# Substitutions in an antibody Fv against a bacterial ribonuclease P protein

The target is a bacterial ribonuclease P protein component.

Target sequence: MPPRPSRLTALFSSLASFIFGRERDRLKGTLKSRRAFQHIYDRGRRAVGDHVVVFAMPESDEIREAEGAVGIVASRKVGHSPHRSRAKRVMRAALREIRARQQVRGHLILVGRRTLITHRVRSTELAAELEQLLVRTGSLEASE

Starting Fv, with heavy chain (HC) and light chain (LC) each numbered sequentially: VH: EVKLVESGGDLVKPGGSLKLSCAASGFTFDDYLMSWVRQTPDKRLEWVATIIMDGDDKYYPDSVKGRFTISRDNAKNTLYLQIDSLKSEDTAIYFCARERETTIMDYWGQGTSVTVSS VL: DIVMTQSPATLSVTPGDRVSLSCRASQTVYSGVHWYQQKSHESPRLLIKFASKLESGIPSRFSGSGSGSDFTLSINSVEPEDVGVYYCQNVVRQRYTFGGGTKLEIK

The predicted pose of the binder on its target:
């Protein structure tokens, strides 16, 4: 009998089902495969910030996704649909701000934490945090 | 200077309980994930718990799940490990470790000794 | 779950020797392996991050290599202070796993 999944593992399964079962009109640059999403979550480098968690695969060629494809999800702790939608928009904008200046290597999953909404975090503030996290995962080079 | 000091290790009987503490100084405690790792008498290292910066999430291996509880008091710069239903296999030196957010334990305390014996 | 297998269990060397310590993961972990040194009566100390990145303050005689599932810690010219036990470590599915260790000793 398989062991019960951990709380985080159970959350991941629920998030993956939600993404691929409910979100038919995925945005350009979104991870399209549940297998790719789960692989990045399981094997990726994890970096935990105040407002976002990053799972990164900076140098894997086992991921069959378009260059720059990213998974952007909101934790259930973020709240209802409008808050989740705002969290996703802020994360996507933050990543776009970074990509305007630097090359981000490999594939990512960004998981928005509750504080992203409760602290009314803006994309520029999140971009500063996200940049530090991406340097730690090796998805960005450290800048001068 | 980063400093982690564990305390609360003791000789206890099977079925007993113990609470370990780790006092942190020399860094901003609430910027870091914290972990407990134990070293058994055969010198193997075994991870037993991790807690994120604000305590919102906690992680445990199956071998201790339900018996061990990690917690932190960021106002006191202190990490805790509550160990219940102690077993002989819990005999170990328990280290407190600071984790970088990339799953790397970049600083370890000196450890506190727990012995479970009848 | 993942198993990290280290070999040899004990390695006896002469100062100045080049040595290599092996760590094998039971599944691919890409470059997600970290190395620690533990000297007698001390706590572990981080040496190598992400298979090959040297931690600040660690002597350059230490290096790491490997990817996928096979990893090596190398000491280019062993010094007497390098005596100790070396552990590899990885995280998969939020579970931290250490290898069983390799004891390095001087003849």
């Amino acid at each position: 009998m398989p062991p019960r999944p951990s709380r985080l593992t159970a959350l991941f399964s629920s998030l993956a089902s939600f993404i691929f079962g409910r979100e038919r009109d995925r945005l350009k640059g979104t991870l399209k495969s549940r297998r790719a999403f789960q692989h990045i979550y399981d094997r990726g480098r994890r970096a935990v910030g105040d407002h976002v968690v990053v799972f990164a695969m900076p140098e894997s060629d086992e991921i069959r996704e378009a260059e720059g494809a990213v998974g952007i999800v909101a934790s259930r702790k973020v709240g209802h649909s409008p808050h989740r939608s705002r969290a996703k928009r802020v994360m996507r904008a933050a990543l776009r701000e970074i990509r305007a200046r630097q090359q981000v290597r490999g594939h990512l999953i960004l998981v928005g934490r509750r504080t992203l909404i409760t602290h009314r975090v803006r994309s520029t503030e999140l971009a500063a945090e996200l940049e530090q996290l991406l340097v730690r995962t090796g998805s960005l080079e450290a800048s001068e | 200077e980063v400093k982690l000091v564990e305390s609360g290790g003791d000789l206890v009987k099977p079925g007993g309980s113990l609470k370990l503490s780790c006092a942190a100084s020399g860094f901003t405690f609430d910027d870091y994930l914290m972990s407990w790792v134990r070293q058994t008498p055969d010198k193997r290292l075994e991870w037993v718990a991790t807690i994120i910066m604000d305590g919102d999430d906690k992680y445990y291996p199956d071998s201790v799940k339900g018996r061990f509880t990690i917690s932190r008091d960021n106002a006191k710069n202190t990490l805790y490990l509550q160990i219940d239903s102690l077993k002989s296999e819990d005999t170990a030196i328990y280290f407190c470790a600071r984790e970088r957010e990339t799953t790397i334990m970049d600083y370890w305390g000196q450890g506190t000794s727990v012995t479970v014996s009848s | 779950d993942i198993v990290m297998t280290q070999s040899p269990a004990t390695l006896s060397v002469t100062p100045g020797d080049r040595v290599s310590l092996s760590c094998r993961a039971s599944q691919t972990v890409y470059s997600g392996v970290h190395w620690y040194q533990q000297k007698s009566h001390e706590s572990p100390r981080l040496l190598i991050k992400f298979a090959s990145k040297l931690e600040s303050g660690i002597p350059s005689r230490f290096s790491g290599s490997g990817s996928g599932s096979d990893f090596t810690l190398s000491i280019n010219s062993v010094e007497p202070e390098d005596v100790g036990v070396y552990y590899c470590q990885n995280v998969v599915r939020q579970r931290y796993t250490f290898g069983g260790g390799t004891k390095l000793e001087i003849k």

All structures and binding effects here are computed, not measured.

## Trial 1: HC L33F+E99G+E101L

The binder with HC L33F+E99G+E101L is predicted to badly underperform the starting design, which remains the template (the best design so far). HC L33 packs against target V48, and HC E99 forms a salt bridge with target R46. The variant has no reliable pose, but glycine cannot keep that bridge, and phenylalanine may crowd the valine.

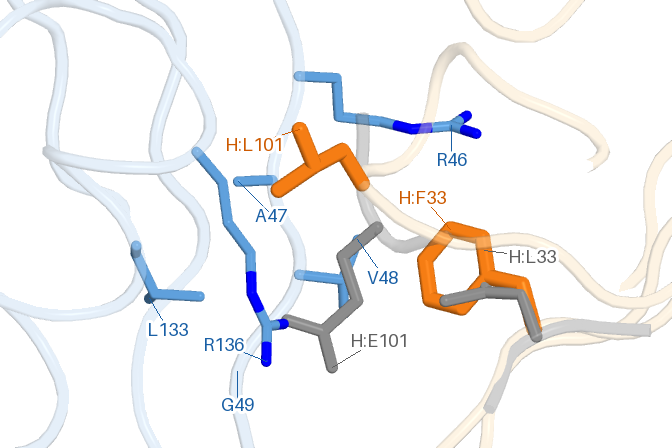
HC L33F+E101L near target R46, V48 and R136, with old side chains gray, new ones orange and target residues blue. These views use one predicted model apiece and draw its polar contacts as dashes; the text goes by what most predictions agree on, which may be fewer bonds.

## Trial 2: HC Y59L+E101R + LC R93G

Applying HC Y59L+E101R + LC R93G yields a tighter predicted binder, which becomes the template. HC E101 only grazed target R136, whereas the arginine pairs with target D50, packs against target V48 and shares a backbone hydrogen bond with it.

LC R93G removes a positive charge beside target R43 and trades a backbone bond with target D42 for bonds to G44 and R46. HC position 59 stays peripheral. Better charge matching plausibly helps, though the pose shifts and no substitution is tested alone.

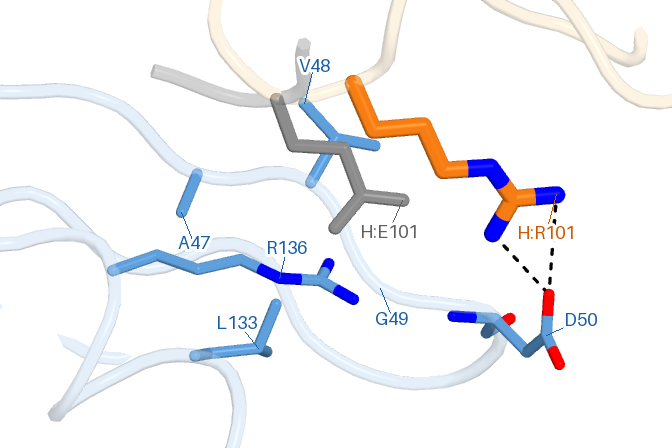
HC E101R with target V48, D50 and R136.

## Trial 3: HC M53S+D57E + LC V92P

For HC M53S+D57E + LC V92P, binding is expected to fall sharply. HC S53 loses methionine's packing against target V48, and LC P92 loses valine's against target R43. HC E57 keeps the salt bridge to target K77, so the lost packing seems the likelier cause.

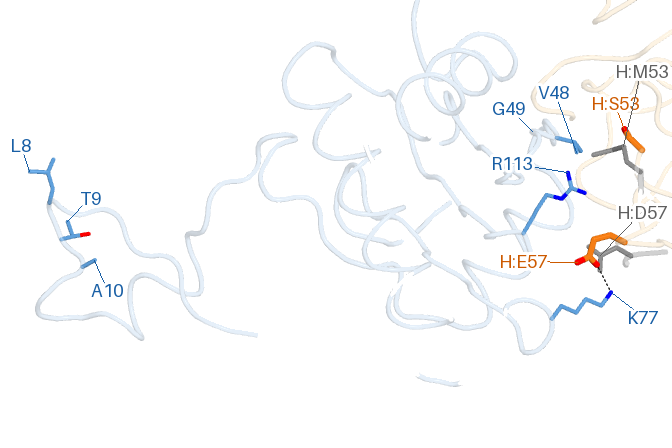
HC M53S+D57E with target V48, K77 and R113.

## Trial 4: LC Y30M

Predicted affinity after LC Y30M is improved, and this variant becomes the template. Methionine keeps tyrosine's backbone hydrogen bond to target R45 and its contact with target M57, while adding packing against R45. A flexible side chain may fit along the arginine better than a rigid ring. Nearby, LC G93 switches its backbone bonding from target G44 and R46 to D42.

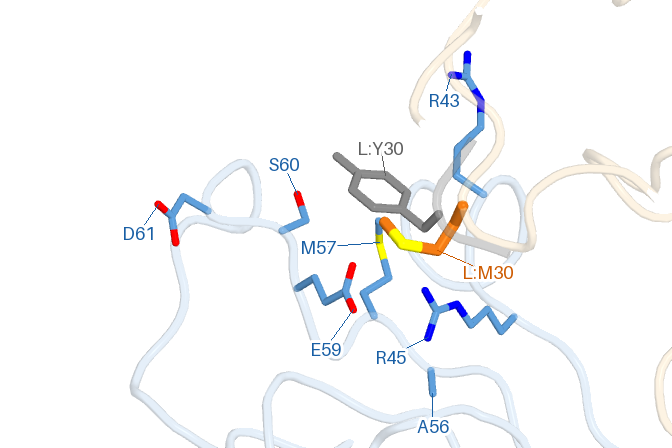
LC Y30M with target R45 and M57.

## Trial 5: HC K58L + LC S31L+Y96W

Should HC K58L + LC S31L+Y96W be adopted, the target is predicted to be held far more weakly. No dependable pose emerges. HC K58 and LC S31 make little contact in the template, but LC Y96 hydrogen-bonds to target R46, which a bulkier ring lacking the hydroxyl may prevent.

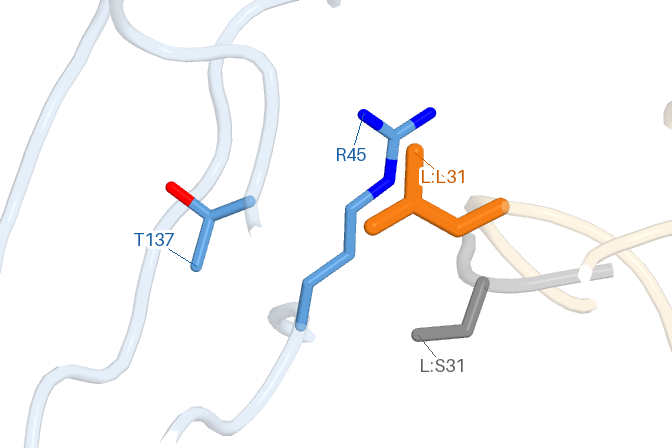
LC S31L with target R45 and T137.

## Trial 6: HC L33I+R101Y + LC M30S

The binder with HC L33I+R101Y + LC M30S is predicted to trail the template by a wide margin. Its placement is uncertain, but tyrosine cannot replace the salt bridge from HC R101 to target D50. Serine also offers less surface than LC M30 for packing against target R45 and M57.

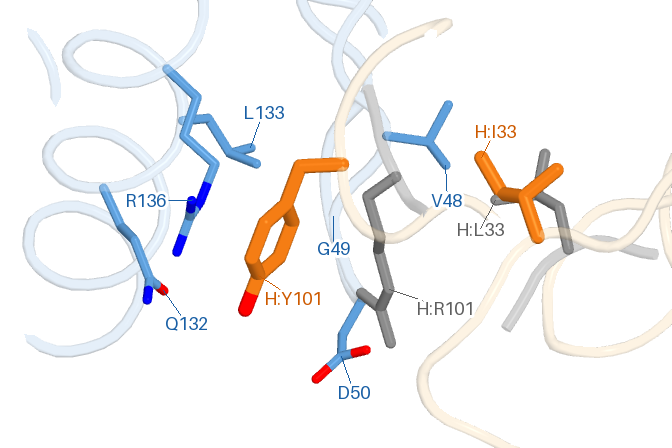
HC L33I+R101Y with target V48, D50 and R136.

## Trial 7: HC D56E + LC S31T+G93S

HC D56E + LC S31T+G93S, applied to the template, yields a much looser predicted binder, with no trustworthy pose. HC D56 normally bridges to target R114, and LC G93 bonds backbone to backbone with target D42. Even conservative changes might upset contacts so dependent on reach and backbone shape.

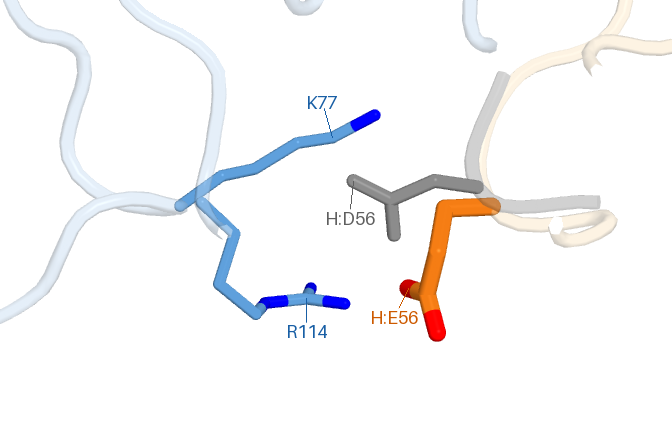
HC D56E with target K77 and R114.

## Trial 8: HC K58R+L59S+T102S

For HC K58R+L59S+T102S, binding is expected to drop steeply. Of the three original residues, only HC T102 makes substantial contact, against target A47 and R136. Losing its methyl group may matter, but the pose is unresolved and the contacts do not explain so large a drop.

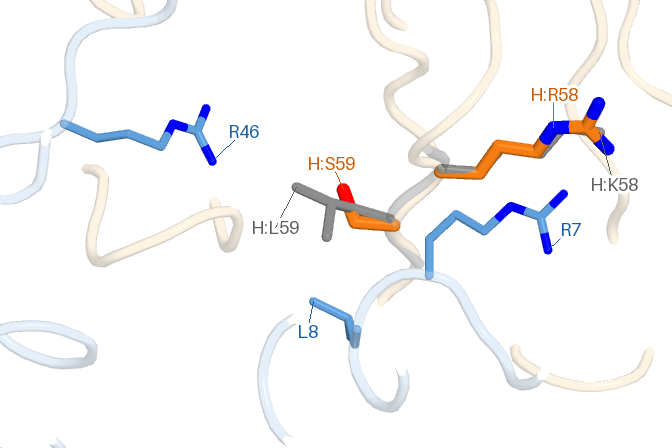
HC K58R+L59S with target R7, L8 and R46.

## Trial 9: HC D57L + LC T28I+Y96L

Computed affinity after HC D57L + LC T28I+Y96L is greatly reduced, and the variant cannot be placed reliably. Leucine can reproduce neither the HC D57 salt bridge to target K77 nor the LC Y96 hydrogen bond to target R46, probably leaving both charged groups short of partners.

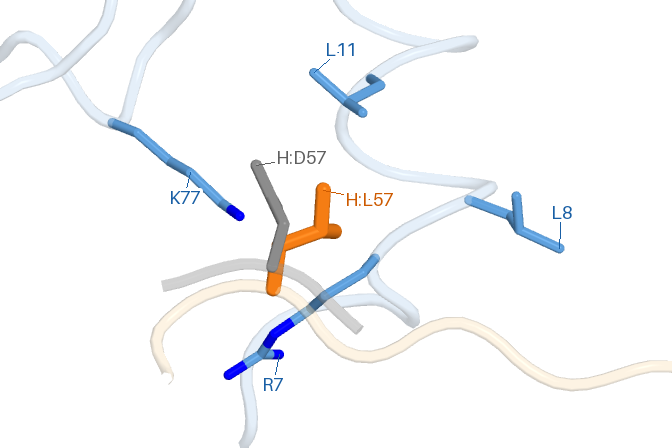
HC D57L with target L11 and K77.

## Trial 10: HC L59Y+R101Y+T102S

With HC L59Y+R101Y+T102S, the target is predicted to be held more weakly. The binder adopts a different pose: HC Y59 meets target R136, HC Y101 reaches target H51, V121 and E125, and HC S102 bonds to target E129. These contacts apparently fail to offset what HC R101 provided at target V48 and D50.

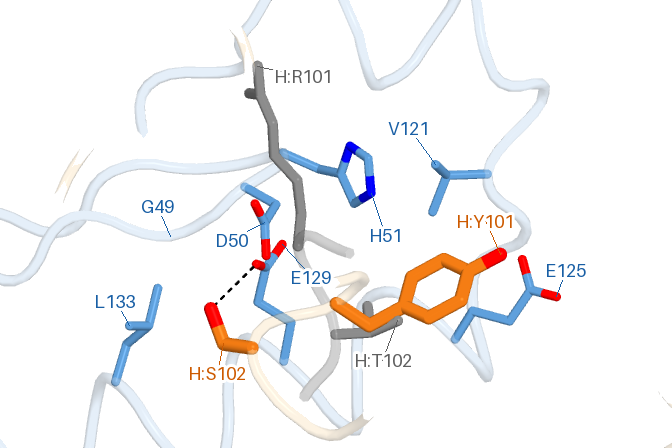
HC R101Y+T102S with target D50, H51, E125 and E129.

## Trial 11: HC K58I+R101G + LC M30F

The binder with HC K58I+R101G + LC M30F is predicted to underperform the template. HC G101 retains the backbone bond to target V48 but loses the packing there and the salt bridge to target D50, a plausible cost. LC F30 extends its contacts to target P58 and E59, while HC I58 only brushes the target.

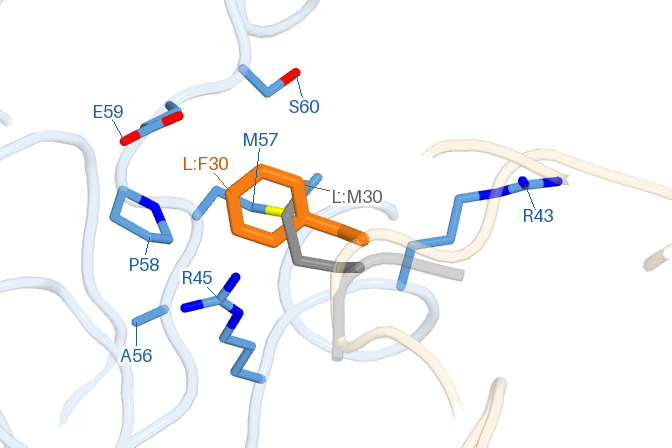
LC M30F with target R45, M57, P58 and E59.

## Trial 12: HC D54G+T102F + LC S31T

Introducing HC D54G+T102F + LC S31T yields a far looser predicted binder, without a credible pose. Glycine removes the HC D54 carboxylate that pairs with target R113. Phenylalanine may also be too large where HC T102 sits against target A47 and R136.

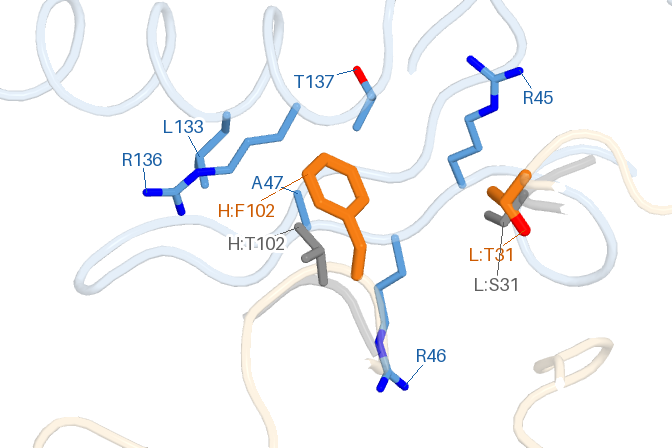
HC T102F + LC S31T with target R45, A47 and R136.

## Trial 13: HC I52W+R101V + LC M30E

For HC I52W+R101V + LC M30E, binding is expected to fall a long way, and the new contacts are uncertain. Tryptophan may overfill the space HC I52 occupies against target V48 and R113, valine cannot pair with target D50, and glutamate puts charge where LC M30 supplied packing.

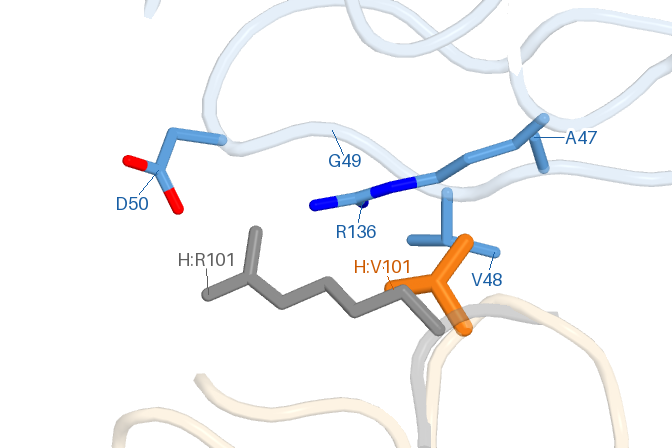
HC R101V with target V48 and D50.

## Trial 14: HC D57E + LC T28S+S31D

Modelled affinity after HC D57E + LC T28S+S31D is improved, making this the new template. LC D31 forms a salt bridge with target R45, which serine hardly reached. LC S28 turns a glancing contact with target R43 into a backbone hydrogen bond.

HC E57 gives up target K77 and L11 for a hydrogen bond to target S75. Fuller engagement of the two arginines may explain the gain, although the three effects cannot be separated.

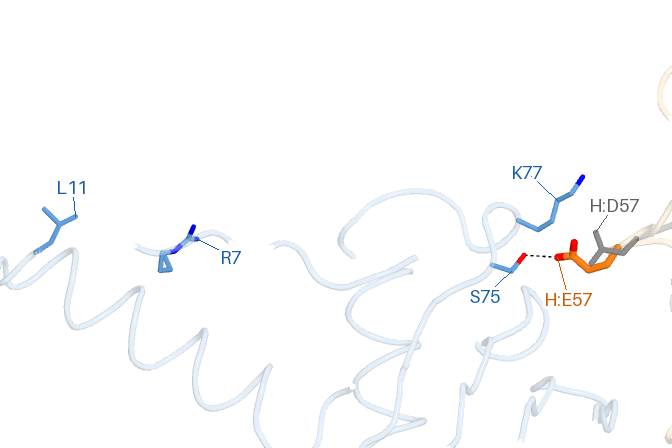
HC D57E with target L11, S75 and K77.

## Trial 15: HC M53Y + LC Q94V+R95W

Should HC M53Y + LC Q94V+R95W be adopted, the predicted hold on the target is much weaker. Yet HC Y53 keeps target V48 and adds hydrogen bonds to target D50 and R113, LC V94 adds packing against target L11 and Y41, and LC W95 meets target R7. HC E57 loses its bond to target S75, but the contacts do not readily explain the size of the loss.

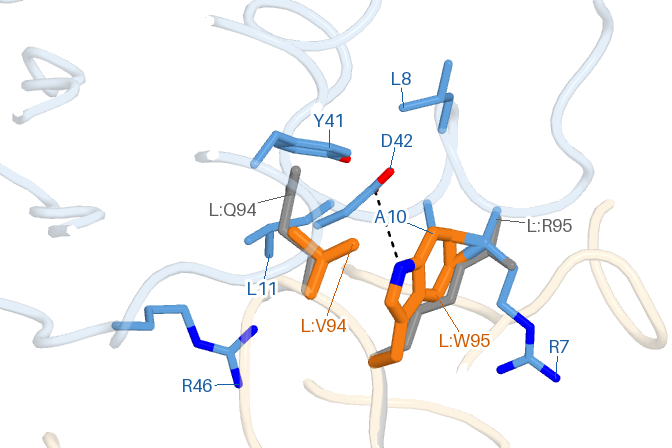
LC Q94V+R95W with target R7, L11 and Y41.

## Trial 16: HC T103I + LC Q27E+R95N

The binder with HC T103I + LC Q27E+R95N is predicted to fall short of the template. LC E27 converts a hydrogen bond with target R43 into a salt bridge, and LC N95 makes no lasting contact. However, HC I103 largely loses threonine's packing against target R46, and the HC E99 bridge to that arginine disappears. These losses may outweigh the new charge pair.

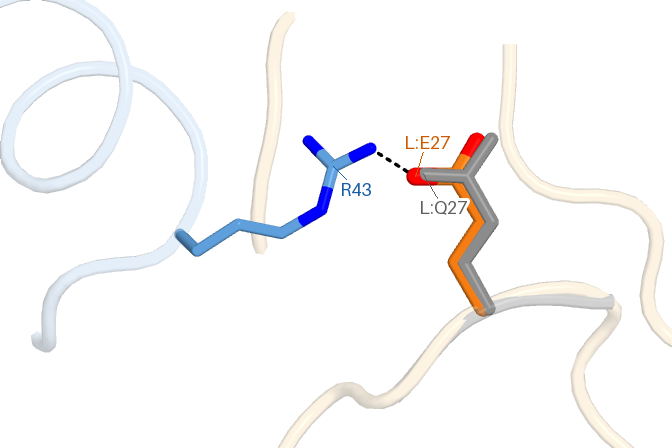
LC Q27E with target R43.

## Trial 17: HC I52L + LC S28T+M30F

Applying HC I52L + LC S28T+M30F yields a looser predicted binder. HC L52 preserves packing against target V48 and R113 and adds target F12. LC T28 loses the backbone bond to target R43, and LC F30 leaves target G44 and R45 for M57. A poorer fit along that stretch is one possible cause, though HC D56 also switches from target R114 to R113.

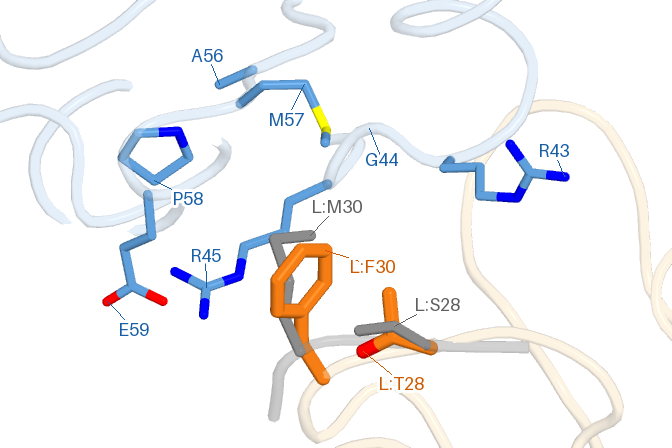
LC S28T+M30F with target R43, G44, R45 and M57.

## The final design and what the target wants

The best design is the trial 14 template, carrying HC D57E+Y59L+E101R + LC T28S+Y30M+S31D+R93G. It is predicted to bind far better than the start, with a confidently modelled interface.

Final sequence: VH: EVKLVESGGDLVKPGGSLKLSCAASGFTFDDYLMSWVRQTPDKRLEWVATIIMDGDEKLYPDSVKGRFTISRDNAKNTLYLQIDSLKSEDTAIYFCARERRTTIMDYWGQGTSVTVSS VL: DIVMTQSPATLSVTPGDRVSLSCRASQSVMDGVHWYQQKSHESPRLLIKFASKLESGIPSRFSGSGSGSDFTLSINSVEPEDVGVYYCQNVVGQRYTFGGGTKLEIK

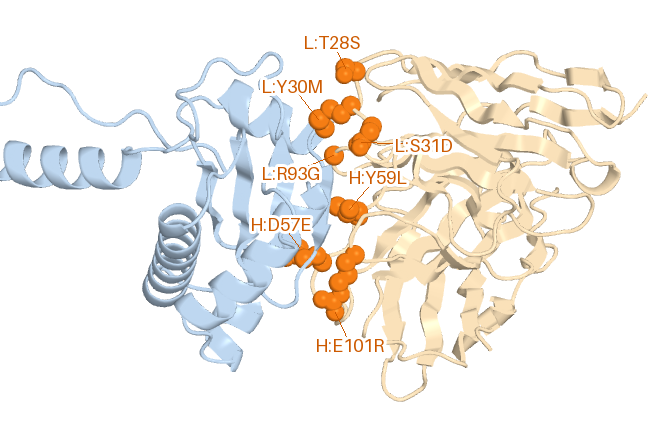
The final complex, with the target pale blue, the binder pale orange and side chains that differ from the start as orange spheres.

The predictions favor acidic partners for several target arginines: LC D31 for R45, HC E99 for R46, HC D54 for R113 and HC D56 for R114. Target D50 calls for the opposite charge, supplied by HC R101. Around target V48, they favor the aliphatic side chains of HC L33, I52 and M53.

Along target R43 to R46, the preferred design uses flexible LC M30 for packing, small LC S28 and G93 for backbone hydrogen bonds, and polar LC Q27 and Y96. HC T102 and T103 rest against target R136 and R46, respectively.

The predictions disfavor combinations that strip these salt bridges or put aromatic bulk around target V48, and extra contacts alone do not ensure a gain. Only LC Y30M is tested by itself, so the other preferences remain inferences from grouped substitutions.